Fitting an antibody Fv to the helical face of an Hpt domain

A helical surface rich in lysine, arginine and acidic residues poses an awkward chemical problem. Its side chains are flexible and comfortable in water, so a binder has to repay the cost of burying them while also covering the hydrophobic groups between them. The target here was an Hpt domain-containing protein from Caproicibacterium, and the binder was an antibody Fv. All structures and changes in binding came from a computer model that scored predicted interfaces, and nothing was measured.

Target sequence: MSKLTDLLNVYGADTIPTMERFLQDEEMYLDCLLSFSKDEGFQKLEAALQEKNFSAAFDDAHMLKGVAANLGLTPLYKTICVLVEALRTHDYANCDQQLHDIKIEKVRMEKIILQ

Starting Fv: VH: EVQLVQSGPELKKPGASVKVSCKASGYTFTSSIINWVRQAPGQGLEWMGWINTYTGRPTYADDFKGRFVFSLDTSVSTAYLQISSLKAEDTAVYYCERFDRNFNWGQGTLVTVSS VL: DIQVTQSPSSLSASVGDRVTITCITSTDIFPLLNWYQQKPGKVPKLLISGSTYLHPGVPSRFSGSGSGTDFTLTISSLQPEDVATYYCLQVSAFPSTFGQGTKVEIK

Predicted structure:
Amino acid sequence: MSKLTDLLNVYGADTIPTMERFLQDEEMYLDCLLSFSKDEGFQKLEAALQEKNFSAAFDDAHMLKGVAANLGLTPLYKTICVLVEALRTHDYANCDQQLHDIKIEKVRMEKIILQ
Amino acid sequence: EVQLVQSGPELKKPGASVKVSCKASGYTFTSSIINWVRQAPGQGLEWMGWINTYTGRPTYADDFKGRFVFSLDTSVSTAYLQISSLKAEDTAVYYCERFDRNFNWGQGTLVTVSS
Amino acid sequence: DIQVTQSPSSLSASVGDRVTITCITSTDIFPLLNWYQQKPGKVPKLLISGSTYLHPGVPSRFSGSGSGTDFTLTISSLQPEDVATYYCLQVSAFPSTFGQGTKVEIK
């Protein structure tokens, strides 16, 4: 197993199907992952939630969810799903905690995989 | 419940070595990062570095490269800080801290270095 | 390395005053910055993480804000039990860095 797939497994990523989706091209995967880690969508999501612009927050979170799914980042993906579903159902009571969990899993992914 | 329990206080002479332990419980030890933090008497908090508990790879802040060594024993879910060639200025409380949503801290270990 | 400059280094205020403590990072960071309260002889207590998230059990008079380089901890109405030293810690960029601390006292 490669160093990348070991780190993906440590993080809890959906490694095998993801690497199949990326045709085992680890350089392409890492380029996409680095681009995602710098994605302005995380800051836009936080700003939208602080402004109580829940429509914009839903759009931002939904886009991040799709990218996290494509990269197989299961722990991060699950935290984003919780927020997306809460926004879809207009349940705004726990947005601060849900955003916090997203930020933690994003940084945990970076420290484990992109160190 | 997550707990980080550190070894007891140490009194050492200059030139000796000390090994501080940080035993983790309540989570999967190898799925996280352990930070080490120092606080000299009457001083602020200093981030010393961290260890990836899966790979065993330590990372040190610049001021802590050399005499400070982070290590693990995963069989007992324990992280270690070893300080060699102790100096009086190493007198401090040393904390371990887990990178997670709650940022759990150990209770601290006082290391006193005096002749 | 990212420098974190915390101000003021100390302050003295009356009970009920609004208190503001600032941390400025040397470059933009992803806003995962924590605020800790430490009383003498005690382990630091996490108040705010991720710049804005108030941890359960922390009084609602504490709040955090900021992004980019400028981050703020606010105590809306200072209480006698808030006498402590406060630290910020940026945890998003490697390596992590603490601010120098702010001692808060009652007049």
């Amino acid at each position: 197993m490669s160093k990348l797939t070991d780190l993906l497994n440590v993080y809890g990523a959906d490694t095998i199907p993801t690497m199949e989706r990326f045709l085992q091209d680890e350089e392409m995967y890492l380029d996409c992952l680095l681009s995602f880690s710098k994605d302005e969508g995380f800051q836009k999501l936080e700003a939208a939630l602080q402004e109580k612009n829940f429509s914009a927050a839903f759009d931002d979170a939904h886009m991040l969810k799709g990218v996290a799914a494509n990269l197989g980042l299961t722990p991060l993906y699950k935290t984003i799903c919780v927020l997306v579903e809460a926004l879809r159902t207009h349940d705004y009571a726990n947005c601060d905690q849900q955003l916090h969990d997203i930020k933690i899993e994003k940084v945990r992914m970076e420290k484990i995989i992109l160190q | 419940e997550v707990q980080l329990v550190q070894s007891g206080p140490e009194l050492k002479k200059p030139g000796a070595s000390v090994k501080v332990s940080c035993k983790a419980s309540g989570y999967t030890f190898t799925s996280s990062i352990i930070n080490w933090v120092r606080q000299a008497p009457g001083q602020g908090l200093e981030w010393m570095g961290w260890i990836n508990t899966y790979t065993g790879r330590p990372t040190y802040a610049d001021d802590f490269k050399g005499r400070f060594v982070f290590s693990l024993d995963t069989s007992v879910s324990t992280a270690y800080l070893q300080i060699s060639s102790l100096k009086a200025e190493d007198t401090a409380v040393y904390y371990c801290e887990r990178f997670d949503r709650n940022f759990n801290w150990g209770q601290g270990t006082l290391v006193t270095v005096s002749s | 390395d990212i420098q974190v400059t915390q101000s003021p280094s100390s302050l003295s205020a009356s009970v009920g005053d609004r208190v503001t403590i600032t941390c400025i990072t040397s470059t933009d960071i992803f806003p995962l910055l924590n605020w800790y309260q430490q009383k003498p002889g005690k382990v630091p207590k996490l108040l705010i993480s991720g710049s804005t998230y108030l941890h359960p059990g922390v009084p609602s008079r504490f709040s955090g804000s900021g992004s980019g380089t400028d981050f703020t901890l606010t105590i809306s109405s200072l209480q006698p039990e808030d006498v402590a030293t406060y630290y910020c810690l940026q945890v998003s960029a490697f390596p992590s860095t603490f601010g120098q601390g702010t001692k808060v006292e009652i007049k």

Numbering runs sequentially along each chain, without an antibody numbering scheme. The Fv began mainly against the target helix bearing His100, Lys103, Ile104, Val107 and Lys111. Each design was built on the best one so far, called the parent.

Light-chain V91I/S92T was a much poorer predicted binder than the starting Fv. In CDR-L3, Val91 had made a backbone hydrogen bond to target Lys111, while Ser92 had no lasting contact. Each change added a methyl group, but the model could not place the variant reliably, so neither could be singled out.

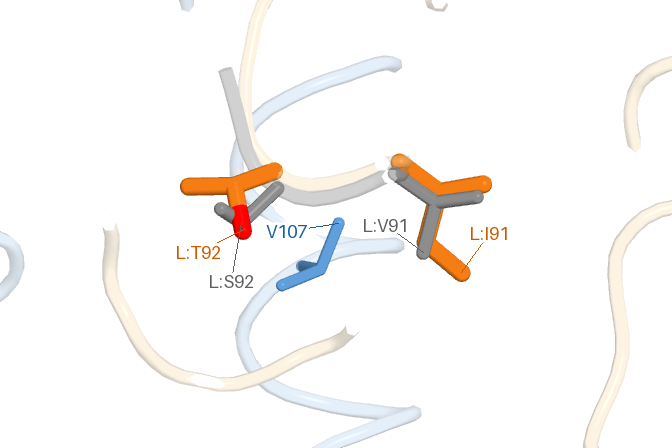
Light-chain V91I/S92T with target Val107, showing old side chains in gray, new ones in orange and target residues in blue. Throughout, dashed lines are the polar contacts of just the one model drawn; a bond that most other predictions lack is treated as absent in the text.

Light-chain S49R was predicted to impair binding severely. This framework serine had rested against target His100 and hydrogen-bonded to it. No dependable complex emerged with arginine, whose long, charged side chain may not have fitted a space suited to a small hydroxyl.

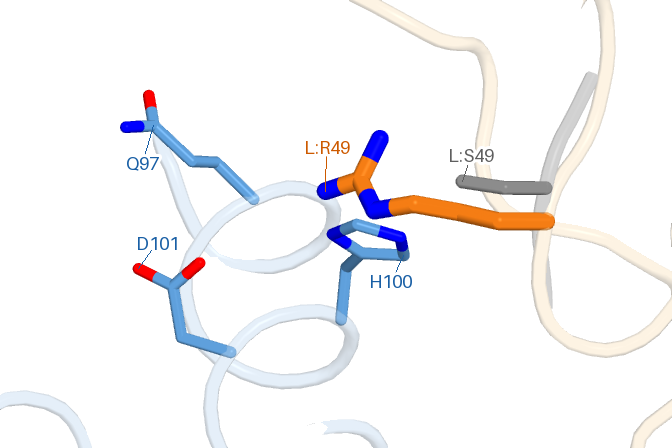
Light-chain S49R laid onto the parent's pose, with target Gln97, His100 and Asp101.

Heavy-chain S32A/R101S was inferior by the score. Position 32 in CDR-H1 made no regular contact as either residue. Arg101 in CDR-H3, however, had formed a salt bridge with target Asp101 and lain against Ile104, whereas serine only grazed these residues and His100. Losing the arginine's charge and reach was the likelier cause.

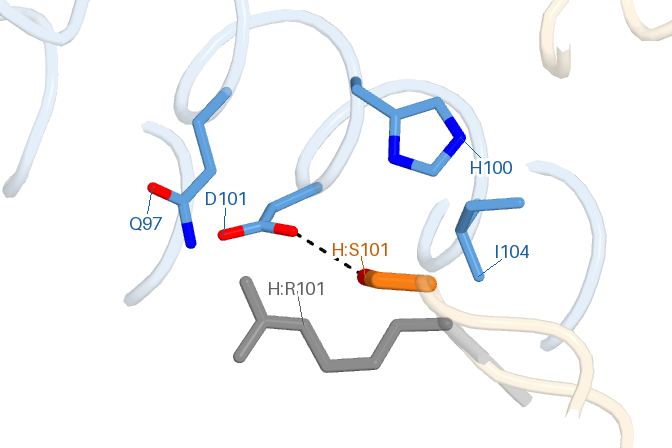
Heavy-chain R101S with target Gln97, His100, Asp101 and Ile104.

Combining heavy-chain R101S with light-chain S92T gave a far poorer predicted binder. The arginine that paired with target Asp101 was again removed, this time alongside a change at a serine with no steady contact. The binding mode became uncertain, leaving the larger drop unexplained.

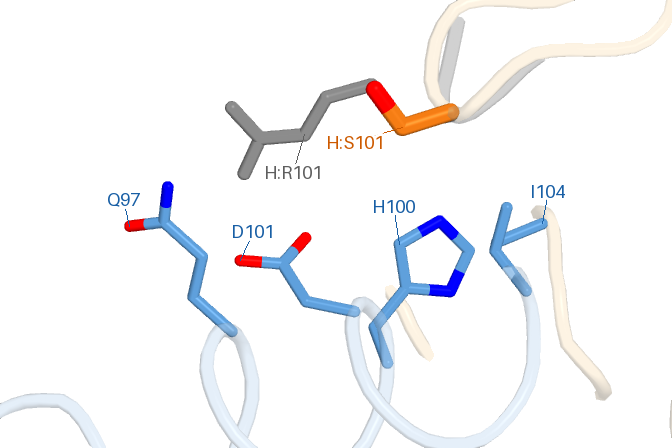
Heavy-chain R101S beside target Gln97, His100, Asp101 and Ile104.

Heavy-chain R101F with light-chain I29L was also predicted to impair binding greatly. Phenylalanine offered bulk but no charge for target Asp101, and Ile29 in CDR-L1 had not engaged the target. The result fitted a preference for arginine at heavy-chain 101, although the second change and an unreliable structure kept this tentative.

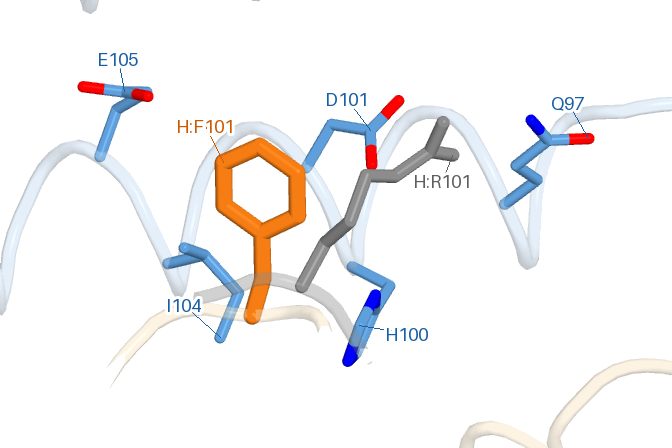
Heavy-chain R101F laid onto the parent's pose, with target Asp101, Ile104 and their neighbors.

By the score, light-chain F30R was far inferior. Phe30 in CDR-L1 had nestled among target Phe42, Lys103, Lys106 and Val107, and the arginine variant found no convincing placement. A ring can lie along the hydrocarbon stems of lysines, whereas arginine would probably have been repelled by their charged tips.

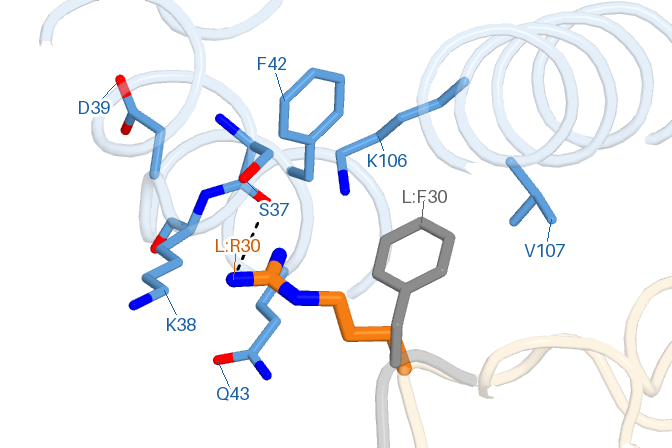
Light-chain F30R with target residues including Lys38, Phe42, Lys106 and Val107.

Heavy-chain S32A with light-chain V91I/S96D was a much better predicted binder. Ser96 in CDR-L3 had only brushed target Lys111, but aspartate formed a salt bridge with it. Ile91 touched Val107 and Lys111 lightly, without the valine's backbone hydrogen bond, and Ala32 made no steady contact. Elsewhere, heavy-chain Ile33 gained contact with target Ile112, and heavy-chain Trp50 lost Gln115. The new charge pair was the most plausible source of the gain, though it was not tested alone. This design became the parent, with all three changes.

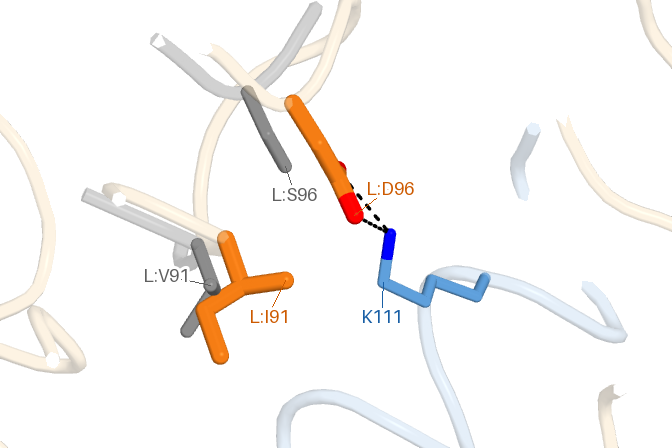
Light-chain V91I/S96D with target Lys111.

Heavy-chain I33F/N52M with light-chain F30I was predicted to weaken binding sharply. Ile33 had covered target Lys111 and Ile112, Asn52 had skimmed Val10 and Ile112, and Phe30 had occupied the patch around Phe42. Crowding by the larger heavy-chain residues or loss of the light-chain ring could have been responsible, but the model offered no trustworthy complex to tell them apart.

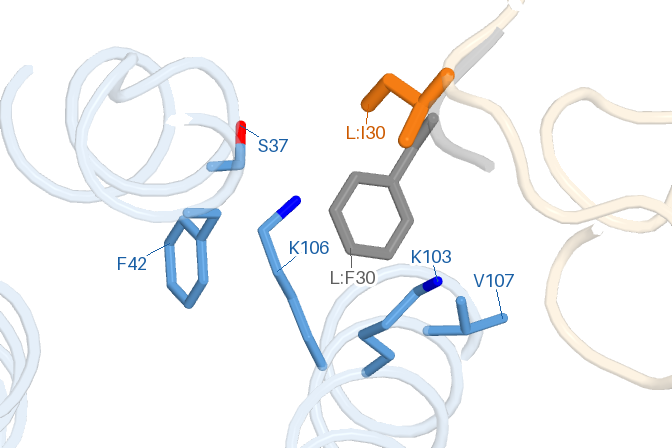
Light-chain F30I with target Phe42, Lys103, Lys106 and Val107.

Light-chain G50E/D96M scored as far inferior to the parent. Gly50 in CDR-L2 had hydrogen-bonded through its backbone to target Lys103, a close approach that might leave little room for a side chain. Methionine, meanwhile, could not replace the salt bridge from Asp96 to target Lys111. With the pose unresolved, either change could have done the damage.

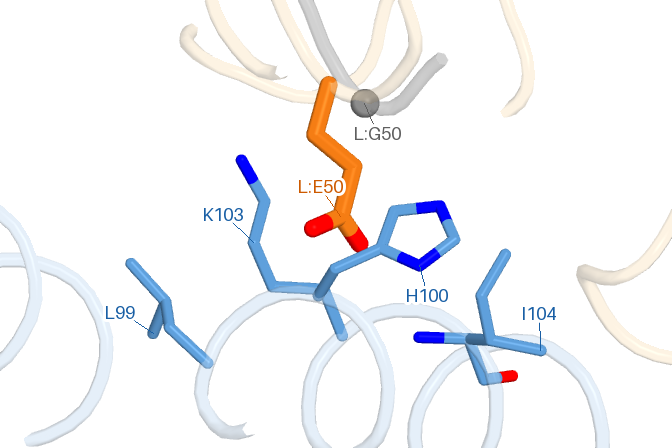
Light-chain G50E laid onto the parent's pose, with target Leu99, His100, Lys103 and Ile104.

A much poorer predicted binder came from heavy-chain F103L with light-chain D96S. Phe103 in CDR-H3 had leaned on target Ile104, and leucine offered less surface there. Restoring serine removed the charge facing Lys111. No reliable structure resulted, and because the phenylalanine changed too, this was not a clean test of the aspartate.

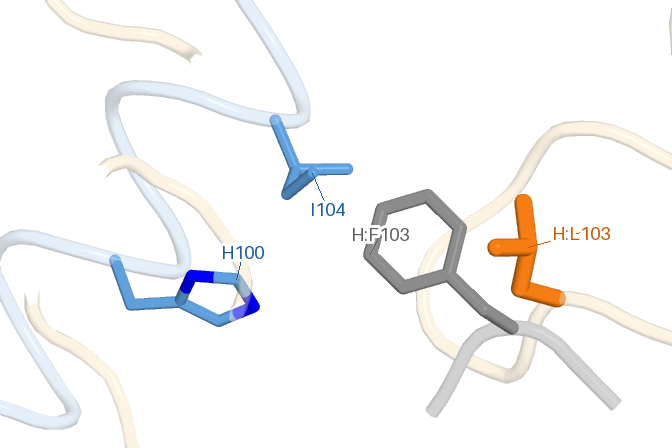
Heavy-chain F103L with target His100 and Ile104.

Heavy-chain Y54V/F99Q/R101E was predicted to impair binding substantially. Valine kept the tyrosine's contact with target Val10. Phe99 in CDR-H3 had spanned Val107, Arg108 and Lys111, but glutamine engaged only Lys111, albeit with a hydrogen bond. Glu101 lost the salt bridge to target Asp101 and merely brushed His100 and Ile104. Heavy-chain Ile33 also came away from Lys111 and Ile112. Reduced hydrophobic coverage and the charge reversal probably both contributed.

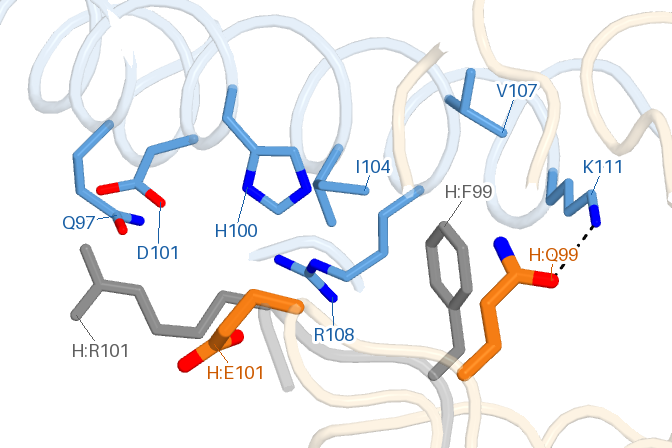
Heavy-chain F99Q/R101E with target residues including Asp101, Ile104, Val107, Arg108 and Lys111.

Heavy-chain F99Q with light-chain F30Y was likewise far inferior by the score. Gln99 again traded broad coverage for a hydrogen bond to target Lys111. Tyr30 kept Phe42 and Lys103 and reached Gln43, but gave up Lys106 and Val107. Among other shifts, light-chain Leu32 moved off Ile104 and onto Lys103. Both changed positions had let go of Val107, suggesting that the new polar bond did not repay the lost packing.

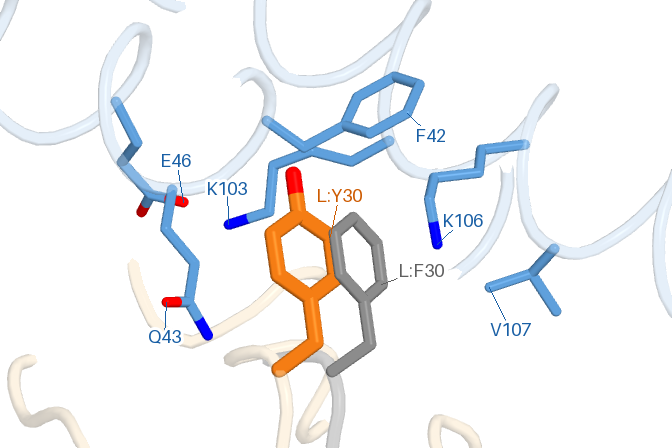
Light-chain F30Y with target Phe42, Gln43, Glu46, Lys103, Lys106 and Val107.

Light-chain F30W was predicted to improve binding. Tryptophan retained target Phe42, Lys103 and Lys106, extended to Gln43 and hydrogen-bonded to Glu46. It no longer covered Val107, but neighboring light-chain Pro31 settled against Val107 and Lys103 while losing its backbone bond to the latter. The indole probably suited this patch by combining a broad aromatic face with an NH donor for the carboxylate. The change was carried forward.

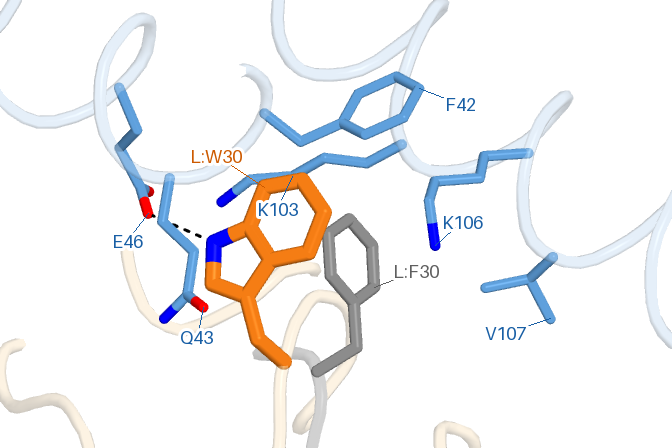
Light-chain F30W with target Phe42, Gln43, Glu46, Lys103, Lys106 and Val107.

Light-chain I29D/S92T was a better predicted binder than the tryptophan parent. Neither position had been in steady contact before. Asp29 now lightly touched target Lys38 and Gln43, and Thr92 made a backbone hydrogen bond to Gln115. Heavy-chain Arg101 gained packing against Asp101 and Ile104, and light-chain Leu32 against Lys103, while light-chain Pro31 lost Lys103 and Val107 and heavy-chain Trp50 lost Lys111. An acid near Lys38 may have helped, as may a shift of the loops. S92T had appeared in two much weaker designs, so threonine could not be called helpful in itself. Both changes passed into the new parent.

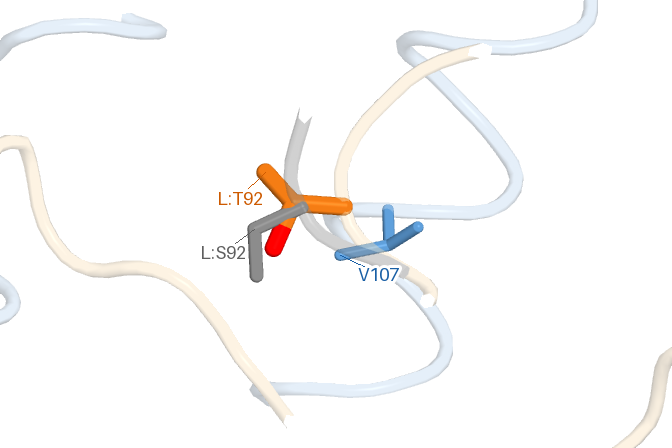
Light-chain S92T with target Val107.

Light-chain S49N was predicted to impair binding badly. Asparagine still touched target His100 but lacked the serine's hydrogen bond. The adjacent Gly50 lost its bond to Lys103, and the heavy chain lost some packing on Asp101 and Lys111. New contacts with target Asp6, Gln43 and Gln115 did not compensate. Together with the arginine result, this suggested a tight spot where a larger residue disturbed the surrounding interface.

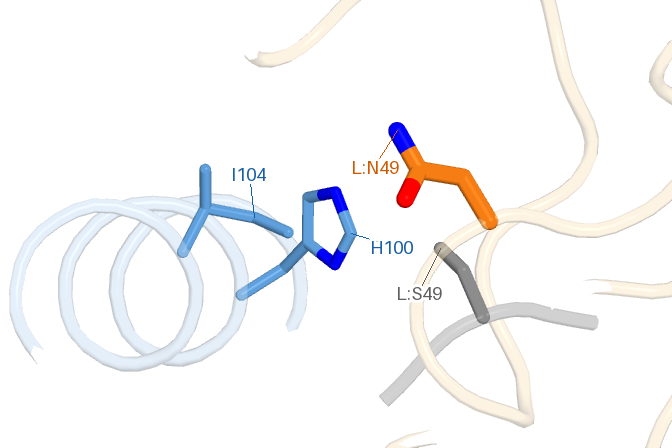
Light-chain S49N with target His100 and Ile104.

Heavy-chain T55S/R57G with light-chain Y53H was much inferior by the score. In CDR-H2, Ser55 met target Asp6 where threonine had grazed Val10, and position 57 had no steady contact before or after. In CDR-L2, Tyr53 had lain across target Asp96, Gln97 and His100. Histidine kept the latter two and hydrogen-bonded to Gln97, but lost Asp96. The light-chain backbone bonds from Gly50 to Lys103 and Thr92 to Gln115 also disappeared, as did heavy-chain Ile33's contact with Lys111. The losses were too dispersed to assign to one change.

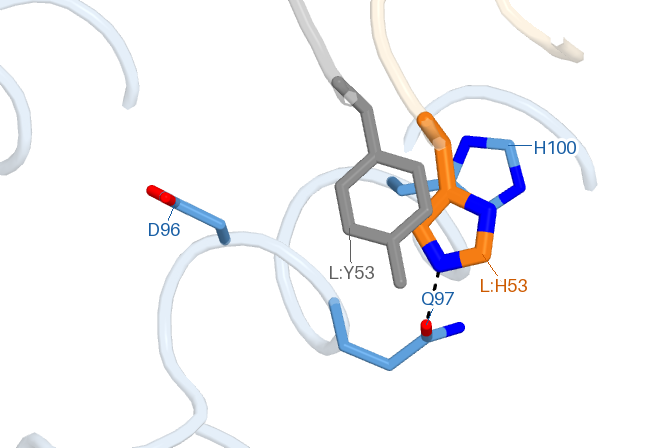
Light-chain Y53H with target Asp96, Gln97 and His100.

The best design overall carried heavy-chain S32A and light-chain I29D/F30W/V91I/S92T/S96D. It was a far better predicted binder than the starting Fv, and its interface was modelled with confidence.

Its sequence was: VH: EVQLVQSGPELKKPGASVKVSCKASGYTFTSAIINWVRQAPGQGLEWMGWINTYTGRPTYADDFKGRFVFSLDTSVSTAYLQISSLKAEDTAVYYCERFDRNFNWGQGTLVTVSS VL: DIQVTQSPSSLSASVGDRVTITCITSTDDWPLLNWYQQKPGKVPKLLISGSTYLHPGVPSRFSGSGSGTDFTLTISSLQPEDVATYYCLQITAFPDTFGQGTKVEIK

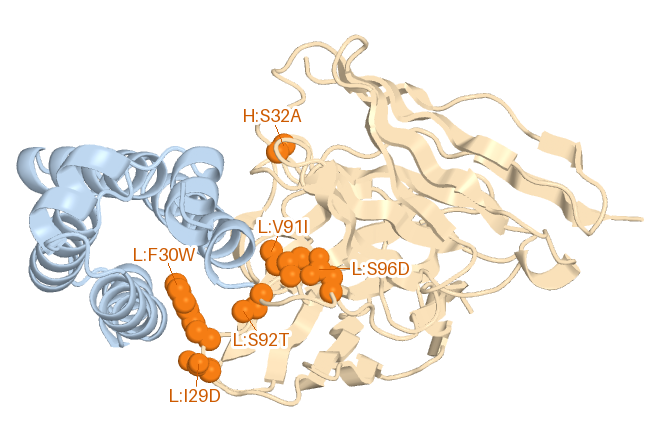
The final complex, with the target in pale blue, the Fv in pale orange and side chains that differ from the start as orange spheres.

The predictions favored opposite charges at either end of the contacted stretch of helix: heavy-chain Arg101 for target Asp101, and light-chain Asp96 for target Lys111. Between and around them, they favored hydrophobic cover, with heavy-chain Phe103 on Ile104, Phe99 across Val107, Arg108 and Lys111, and Ile33 on Lys111 and Ile112. Light-chain Tyr53 covered Asp96, Gln97 and His100, while the CDR-L3 backbone bonded to Lys111 and Gln115. Most of these preferences were inferred from contacts and combined changes.

The firmest evidence came from single changes in the light chain. Position 30 favored a large aromatic, with tryptophan the best tried, able to cover target Phe42 and the lysine stems while donating a hydrogen bond to Glu46. Position 49 favored a small serine bonded to His100. The predictions argued against a positive charge at light-chain 30 or a larger residue at 49 and, less directly, against removing either salt bridge or giving up aromatic coverage for a lone hydrogen bond.